# Substitutions in a minibinder against a Clostridiaceae putative nucleotidyltransferase

The target is a putative nucleotidyltransferase from Clostridiaceae, or possibly one domain of it: MQDYVLNEIKEIAIKYEVEKVVLFGSRARGDHSETSDYDIAIFEKDLSLISKTLLCSDIEEIHTLKKIDVVFVNKDLNDKVMENIKNEGVVIYEQARNQTD

The starting design is a 78-residue minibinder: SRSIDELGQDLVDLLKEVYSQQEAERDVYDILRVALERKRSKEEIMEYIKRNYSPKLKPEYAERFNEAAAELIDLILN

Predicted starting complex, target first:
Amino acid sequence: MQDYVLNEIKEIAIKYEVEKVVLFGSRARGDHSETSDYDIAIFEKDLSLISKTLLCSDIEEIHTLKKIDVVFVNKDLNDKVMENIKNEGVVIYEQARNQTD
Amino acid sequence: SRSIDELGQDLVDLLKEVYSQQEAERDVYDILRVALERKRSKEEIMEYIKRNYSPKLKPEYAERFNEAAAELIDLILN
């Protein structure tokens, strides 16, 4: 069965043209329950403060009772959180990268 | 004059005197959301800020926070 919440997050990621979205935490490890939070890391390059606010607002409007915790990956992100993203993260969306001409 | 992004970062930096980067960013997003809804006047938004965020800060930082927030709200509502 597809995960409705993750599908909605992918659509939001496309809307805001973020570079990558990574699921981490218990749902990425597979030791979660049906009521577990979603831990979502967003990799973006140049989103304005307004765009980040609207992105978070769109995520809050997803029709679910489950908590969705969003972090934007930057230099000030807690080292432990960054380690968890790198070690256990599952990429749920990534922009196609054009490396040619 | 200062941009919305610069003023937002000022608010984050001031809140970091009290709590983490993630907590500070979340508060700033919440403040911006209230303003972007355009359901409240500047005065109502500033009262909300002074009730819910400014008391967490030392008086000097609270004054700077309120000043930066007022500028940010002006830019959004205009």
């Amino acid at each position: 069965m597809q995960d409705y919440v993750l599908n909605e997050i992918k659509e939001i990621a496309i809307k805001y043209e973020v570079e990558k979205v990574v699921l981490f935490g218990s749902r990425a490890r597979g030791d979660h329950s049906e009521t577990s939070d979603y831990d979502i890391a967003i990799f973006e390059k140049d989103l304005s403060l307004i765009s980040k606010t609207l992105l978070c607002s769109d995520i809050e409007e997803i029709h679910t009772l489950k908590k969705i915790d969003v972090v934007f990956v930057n230099k000030d992100l807690n080292d432990k959180v960054m380690e968890n993203i790198k070690n256990e993260g599952v990429v749920i969306y990534e922009q196609a990268r054009n490396q040619t001409d | 004059s200062r941009s919305i992004d610069e003023l937002g970062q000022d608010l984050v930096d001031l809140l970091k005197e009290v709590y983490s980067q993630q907590e500070a960013e979340r508060d700033v997003y919440d403040i911006l959301r209230v303003a972007l809804e355009r359901k409240r006047s500047k005065e109502e938004i500033m009262e909300y800020i002074k009730r819910n965020y400014s008391p967490k800060l030392k008086p000097e930082y609270a004054e700077r926070f309120n000043e930066a927030a007022a500028e940010l709200i002006d830019l959004i509502l205009n």

All structures and changes in binding described here come from computation, not measurement.

(1) The first mutant carries D5N, Q21N, V28R and L36A. In the starting binder, D5 rests against target S48 and hydrogen-bonds to the backbone of L49, while Q21 meets target D76, V28 target L49, and L36 target T53 and L54. The mutant scores far below the start, which remains the incumbent. No reliable binding mode emerges. Placing arginine against hydrophobic target L49 is one plausible cause among several.

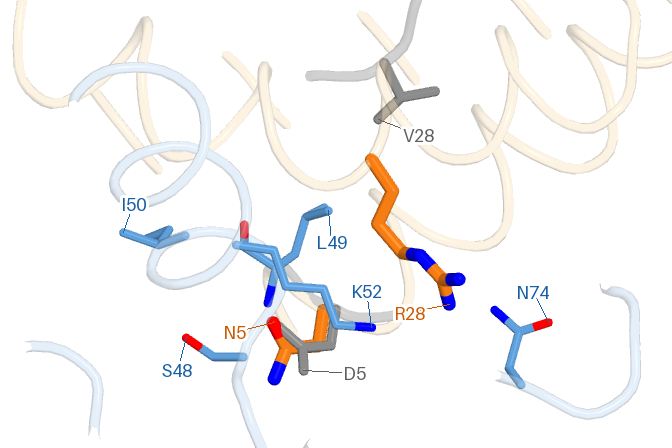
D5N and V28R overlaid on the starting pose near target S48, L49, I50, K52 and N74, with old side chains gray, new ones orange and target residues blue. These views use one predicted model apiece and draw its polar contacts as dashes; the text counts only contacts that most of the models share.

(2) I4R and D5N alter the binder's first helix, where I4 contacts target I50 and D5 holds the target backbone. The pair is predicted to diminish binding sharply and is dropped. The complex cannot be modelled with confidence. Arginine probably suits the nonpolar contact poorly, and asparagine may be a weaker hydrogen-bond acceptor than aspartate.

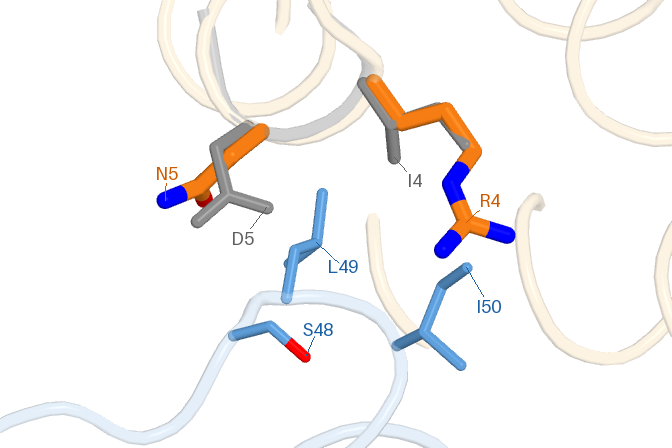
I4R and D5N superposed on the starting pose beside target S48, L49 and I50.

(3) Y29F, L32V and A35I lie in the binder's second helix. Y29 sits among target L49, K52, C56 and F72, L32 touches target L49 and T53, and A35 has no lasting contact. This mutant is superior by the score and becomes the incumbent. F29 keeps tyrosine's partners and adds target T53, which binder L36 releases. V32 retains leucine's partners, and I35 stays unengaged. Removing a hydroxyl may suit this largely nonpolar patch, although no substitution is tested alone.

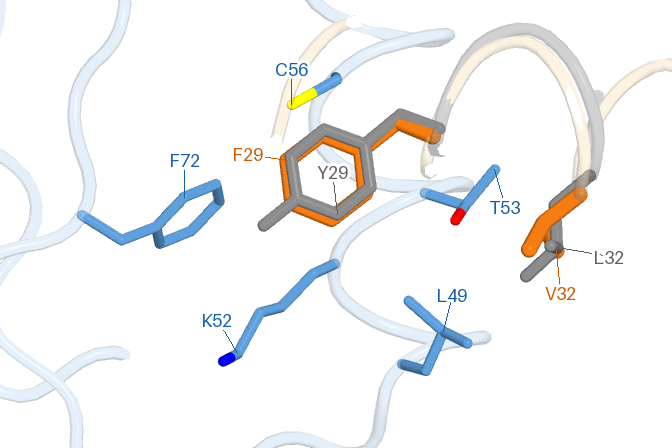
Y29F and L32V with target L49, K52, T53, C56 and F72.

(4) P59G and E67A replace residues in the binder's fourth helix that make no stable target contact. They are predicted to be harmless but of no clear benefit, and are not kept. Neither new residue engages the target, which probably explains the result.

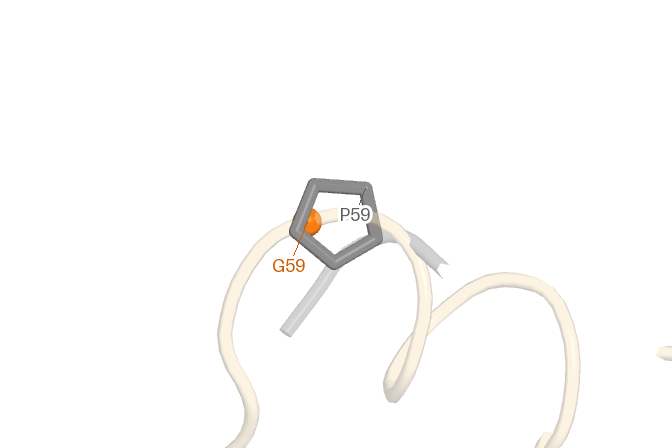
P59G, with no target residue near enough to draw.

(5) F29Y and V32L restore the starting residues facing target L49 and T53, while R33F replaces an arginine that touches target S57 and forms a salt bridge with E60. The mutant is far inferior by the score and is discarded. Y29 keeps the ring's contacts, L32 adds target I50, and F33 lies against target T53 and S57. Binder I4 loses a contact with target L49. Losing the charge at position 33 may compound the reversions, even though binder R26 now pairs with target E60.

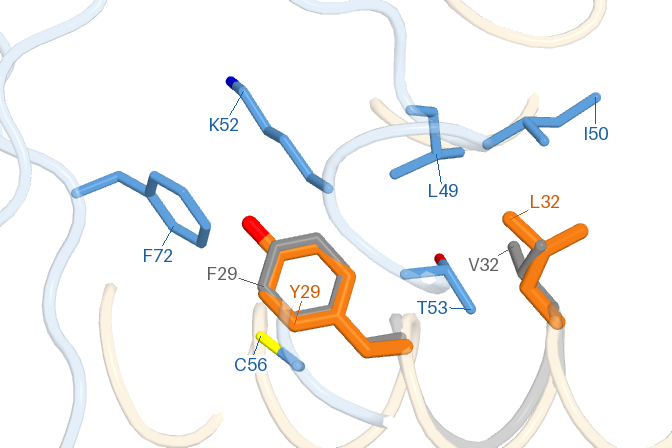
F29Y and V32L among target L49, I50, K52, T53, C56 and F72.

(6) Q21M, E25K, F29Y and V32I come together. Binder Q21 contacts target D76, E25 grazes target F72 and N74, and F29 and V32 share target L49 and T53. The set is expected to reduce affinity, so the incumbent stands. M21 loses target D76 and K25 only brushes target N74, whereas Y29 and I32 keep the same partners. The lost polar contact or the restored hydroxyl could be responsible.

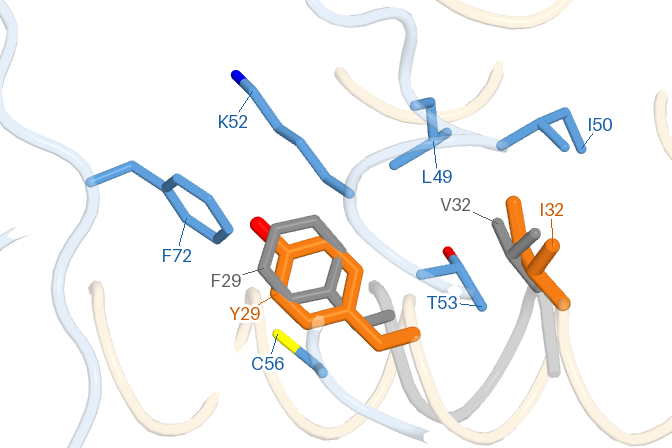
F29Y and V32I beside target L49, I50, K52, T53, C56 and F72.

(7) D5Q, Q9H and R33Y change the binder residues that respectively bond to the target L49 backbone, skim target D76 and pair with target E60. The mutant scores far below the incumbent and is rejected. Its placement is uncertain, but glutamine may be too long for the backbone bond, and tyrosine cannot supply the salt bridge.

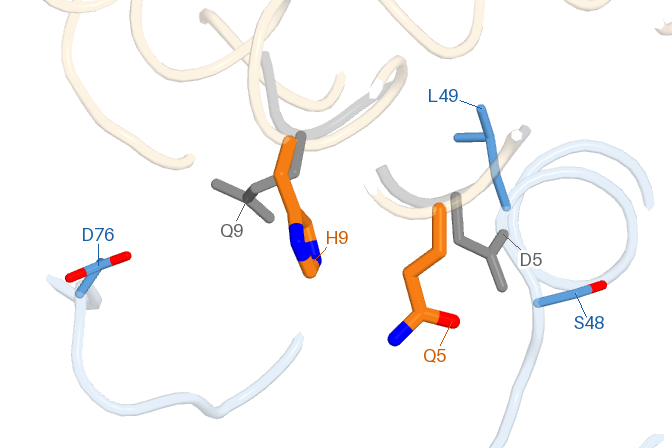
D5Q and Q9H overlaid on the incumbent's pose near target S48, L49 and D76.

(8) Q22V alters a contact with target V71 and L77, and F29Q replaces the ring lying among target L49, C56 and F72. The pair is predicted to be very harmful and is not retained. No dependable pose results. Glutamine probably replaces the ring's nonpolar surface poorly, and valine may lack the reach needed at position 22.

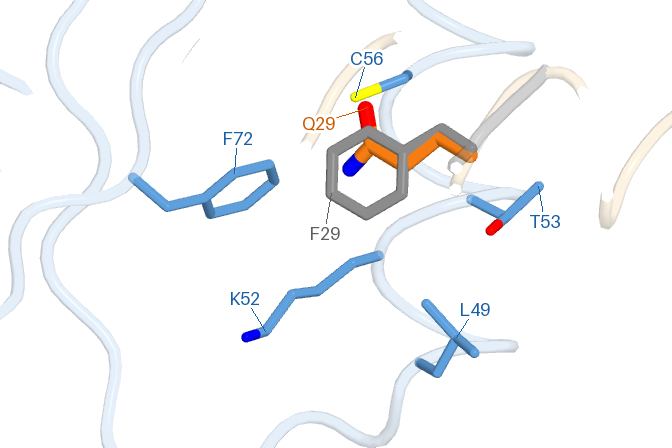
F29Q superposed on the incumbent's pose with target L49, K52, T53, C56 and F72.

(9) R26K changes an arginine close to the like-charged target K67, while F29D replaces the ring facing target L49 and F72. Affinity is expected to fall steeply, and the incumbent stays. The model finds no convincing arrangement. Burying a carboxylate in a hydrophobic patch seems a likelier cause than the conservative change at position 26.

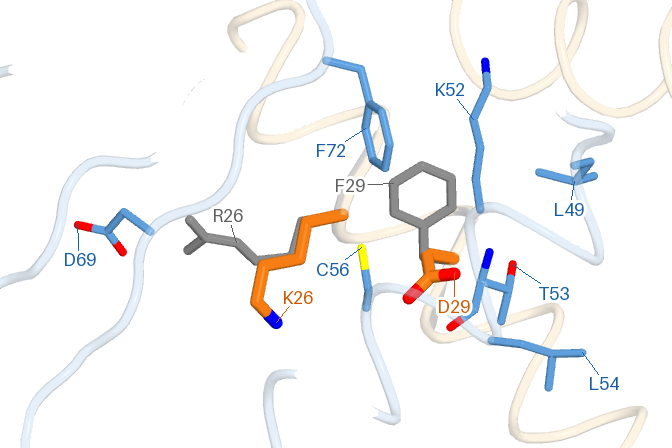
F29D and R26K placed on the incumbent's pose near target L49, K52, T53, L54, C56, D69 and F72.

(10) Q22N, E25Q and R33D affect the binder's contact with target V71 and L77, its glancing approach to target F72 and N74, and its bridge to target E60. The mutant is greatly inferior by the score and is set aside. N22 merely grazes target V71, F72 and L77, Q25 has no steady partner, and D33 only skims target T53 and S57. The shorter side chains apparently lose reach, and aspartate may repel target E60.

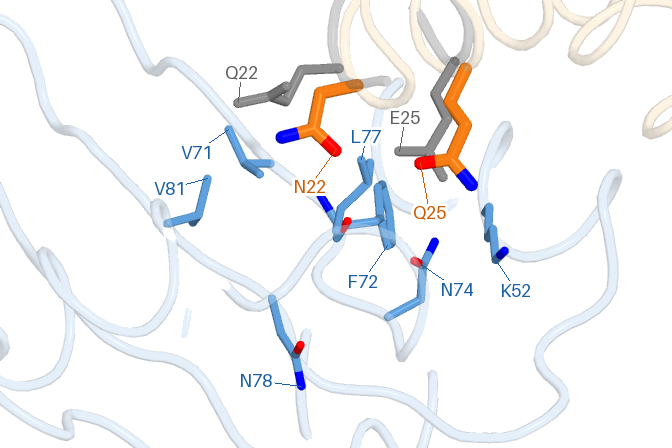
N22 and Q25, from Q22N and E25Q, with target K52, V71, F72, N74, L77, N78 and V81.

(11) G8K, K16R and R33E replace a glycine in faint contact with target L49 and two residues salt-bridged to target D76 and E60, respectively. They are predicted to diminish binding greatly and are dropped. With no trustworthy pose, the reasons are tentative: lysine may crowd target L49, and glutamate would face a like charge.

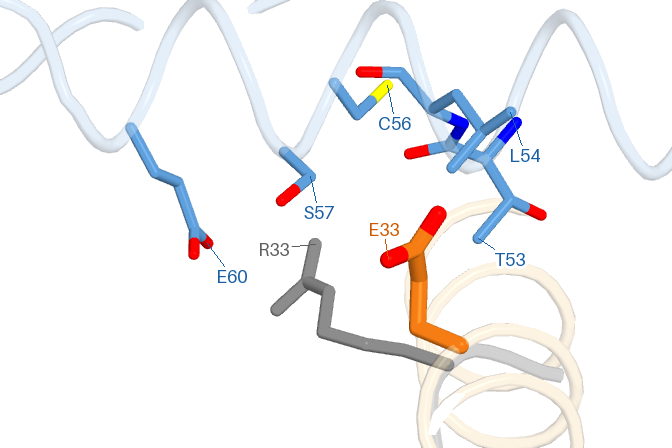
R33E overlaid on the incumbent's pose beside target T53, L54, C56, S57 and E60.

(12) This mutant combines R26K, D27P, R33K and E63R. Binder R26 lies near target K67 and R33 engages target S57 and E60, while D27 and E63 lack persistent contacts. The set is expected to enhance affinity and is carried forward. K33 preserves both interactions, and the other new residues have no steady partner. Relief of repulsion from target K67, or a less negative binder, may contribute. The contacts do not reveal what the proline does.

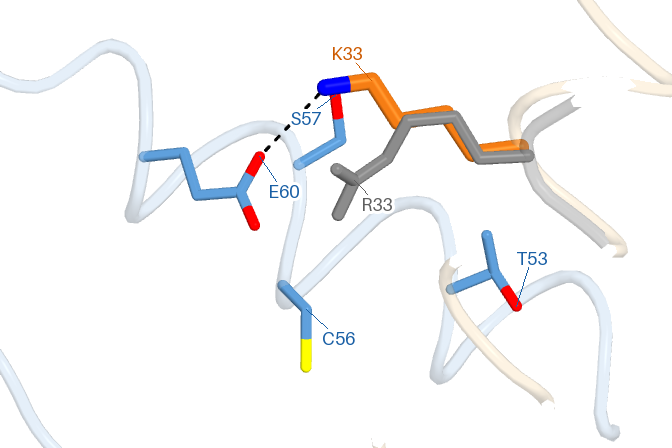
R33K with target T53, C56, S57 and E60.

(13) D5V and Q21G replace the binder's partners for target S48 and L49 and for target D76. The mutant scores far below the incumbent and is discarded. Its binding mode is unresolved. Valine's side chain cannot form the backbone hydrogen bond, and glycine both removes a contact surface and may loosen the helix.

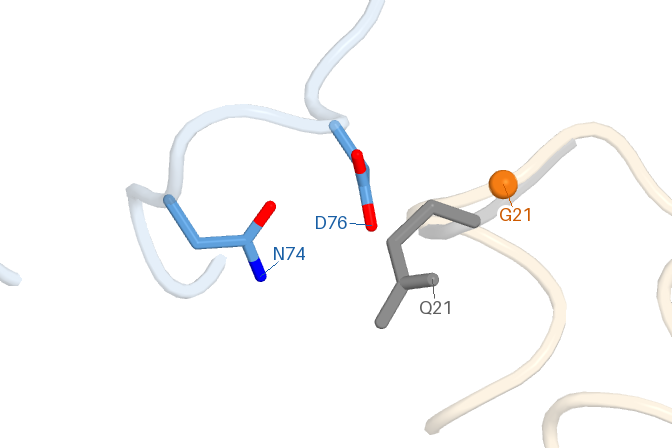
Q21G superposed on the incumbent's pose near target N74 and D76.

(14) D5R changes the aspartate bonded to the target backbone, and F29W the ring now touching target L49, K52, C56 and F72. Together they are predicted to be strongly harmful, and neither is kept. No well-defined complex is obtained. Arginine is a poor hydrogen-bond acceptor, and tryptophan may be too bulky, but their effects cannot be separated.

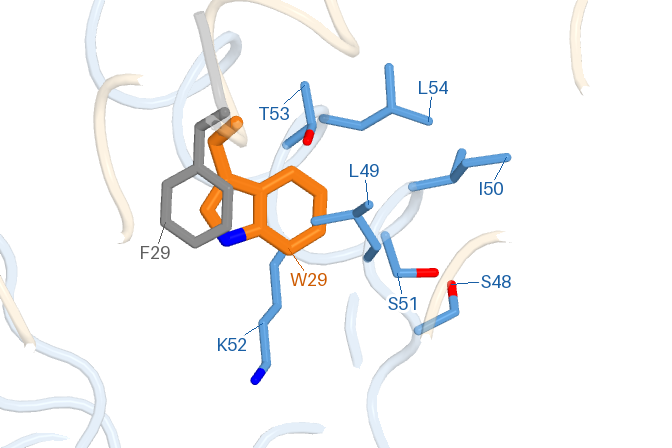
F29W placed on the incumbent's pose alongside target S48 through L54.

(15) D30R and E71R reverse two binder charges. D30 lies close to the likewise acidic target E60, whereas E71, in the fourth helix, has no regular target contact. The mutant is predicted to boost binding and becomes the incumbent. R30 forms a salt bridge with target E60, binder K26 gains one with target D69, and binder K33 adds a hydrogen bond to target S57. Turning repulsion into attraction is the likely reason, though the unengaged R71 could contribute through overall charge.

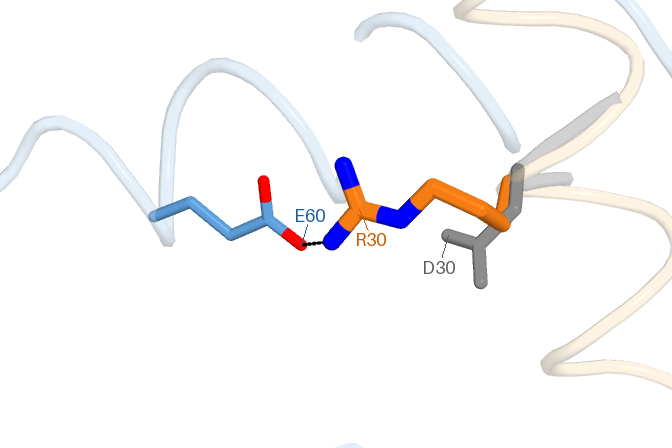
D30R and target E60.

(16) Y48W and K50R modify the binder's third helix at positions without sustained target contact. The mutant scores about level with the incumbent, which is retained. Both new side chains also stay out of the interface, consistent with the neutral result.

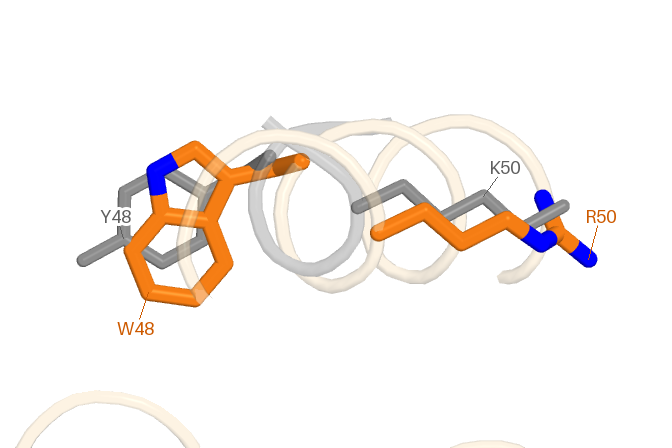
Y48W and K50R, with no target residue close enough to show.

The best design overall is mutant 15, which scores far above the start and has a confidently predicted interface. It carries R26K, D27P, Y29F, D30R, L32V, R33K, A35I, E63R and E71R: SRSIDELGQDLVDLLKEVYSQQEAEKPVFRIVKVILERKRSKEEIMEYIKRNYSPKLKPEYARRFNEAAARLIDLILN

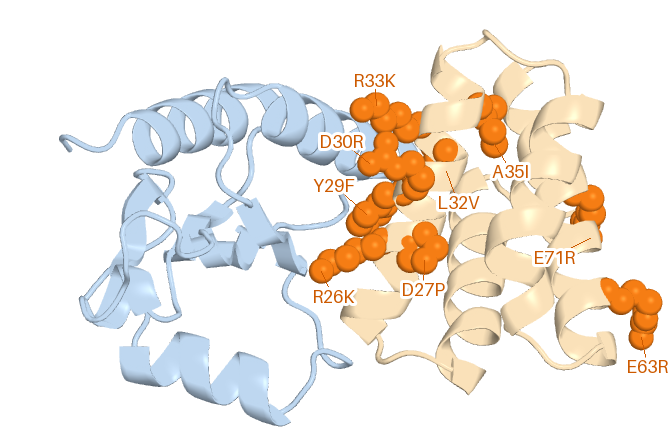
The final complex, with the target pale blue, the binder pale orange and side chains that differ from the start as orange spheres.

For this target, the predictions favor a nonpolar center with polar and charged edges. Binder F29 covers target L49, K52, C56 and F72, supported by aliphatic I4, V28 and V32 around target L49, I50 and T53. Binder D5 bonds to the target backbone, while glutamines at 21 and 22 reach target D76, V71 and L77. Basic side chains match the target's acids: binder K16 with D76, K26 with D69, and both R30 and K33 with E60. The predictions disfavor replacing D5, Q21 or Q22, putting a polar or charged residue at 29, and giving up the positive charge at 33, although each of these lessons rests on mutants with several substitutions.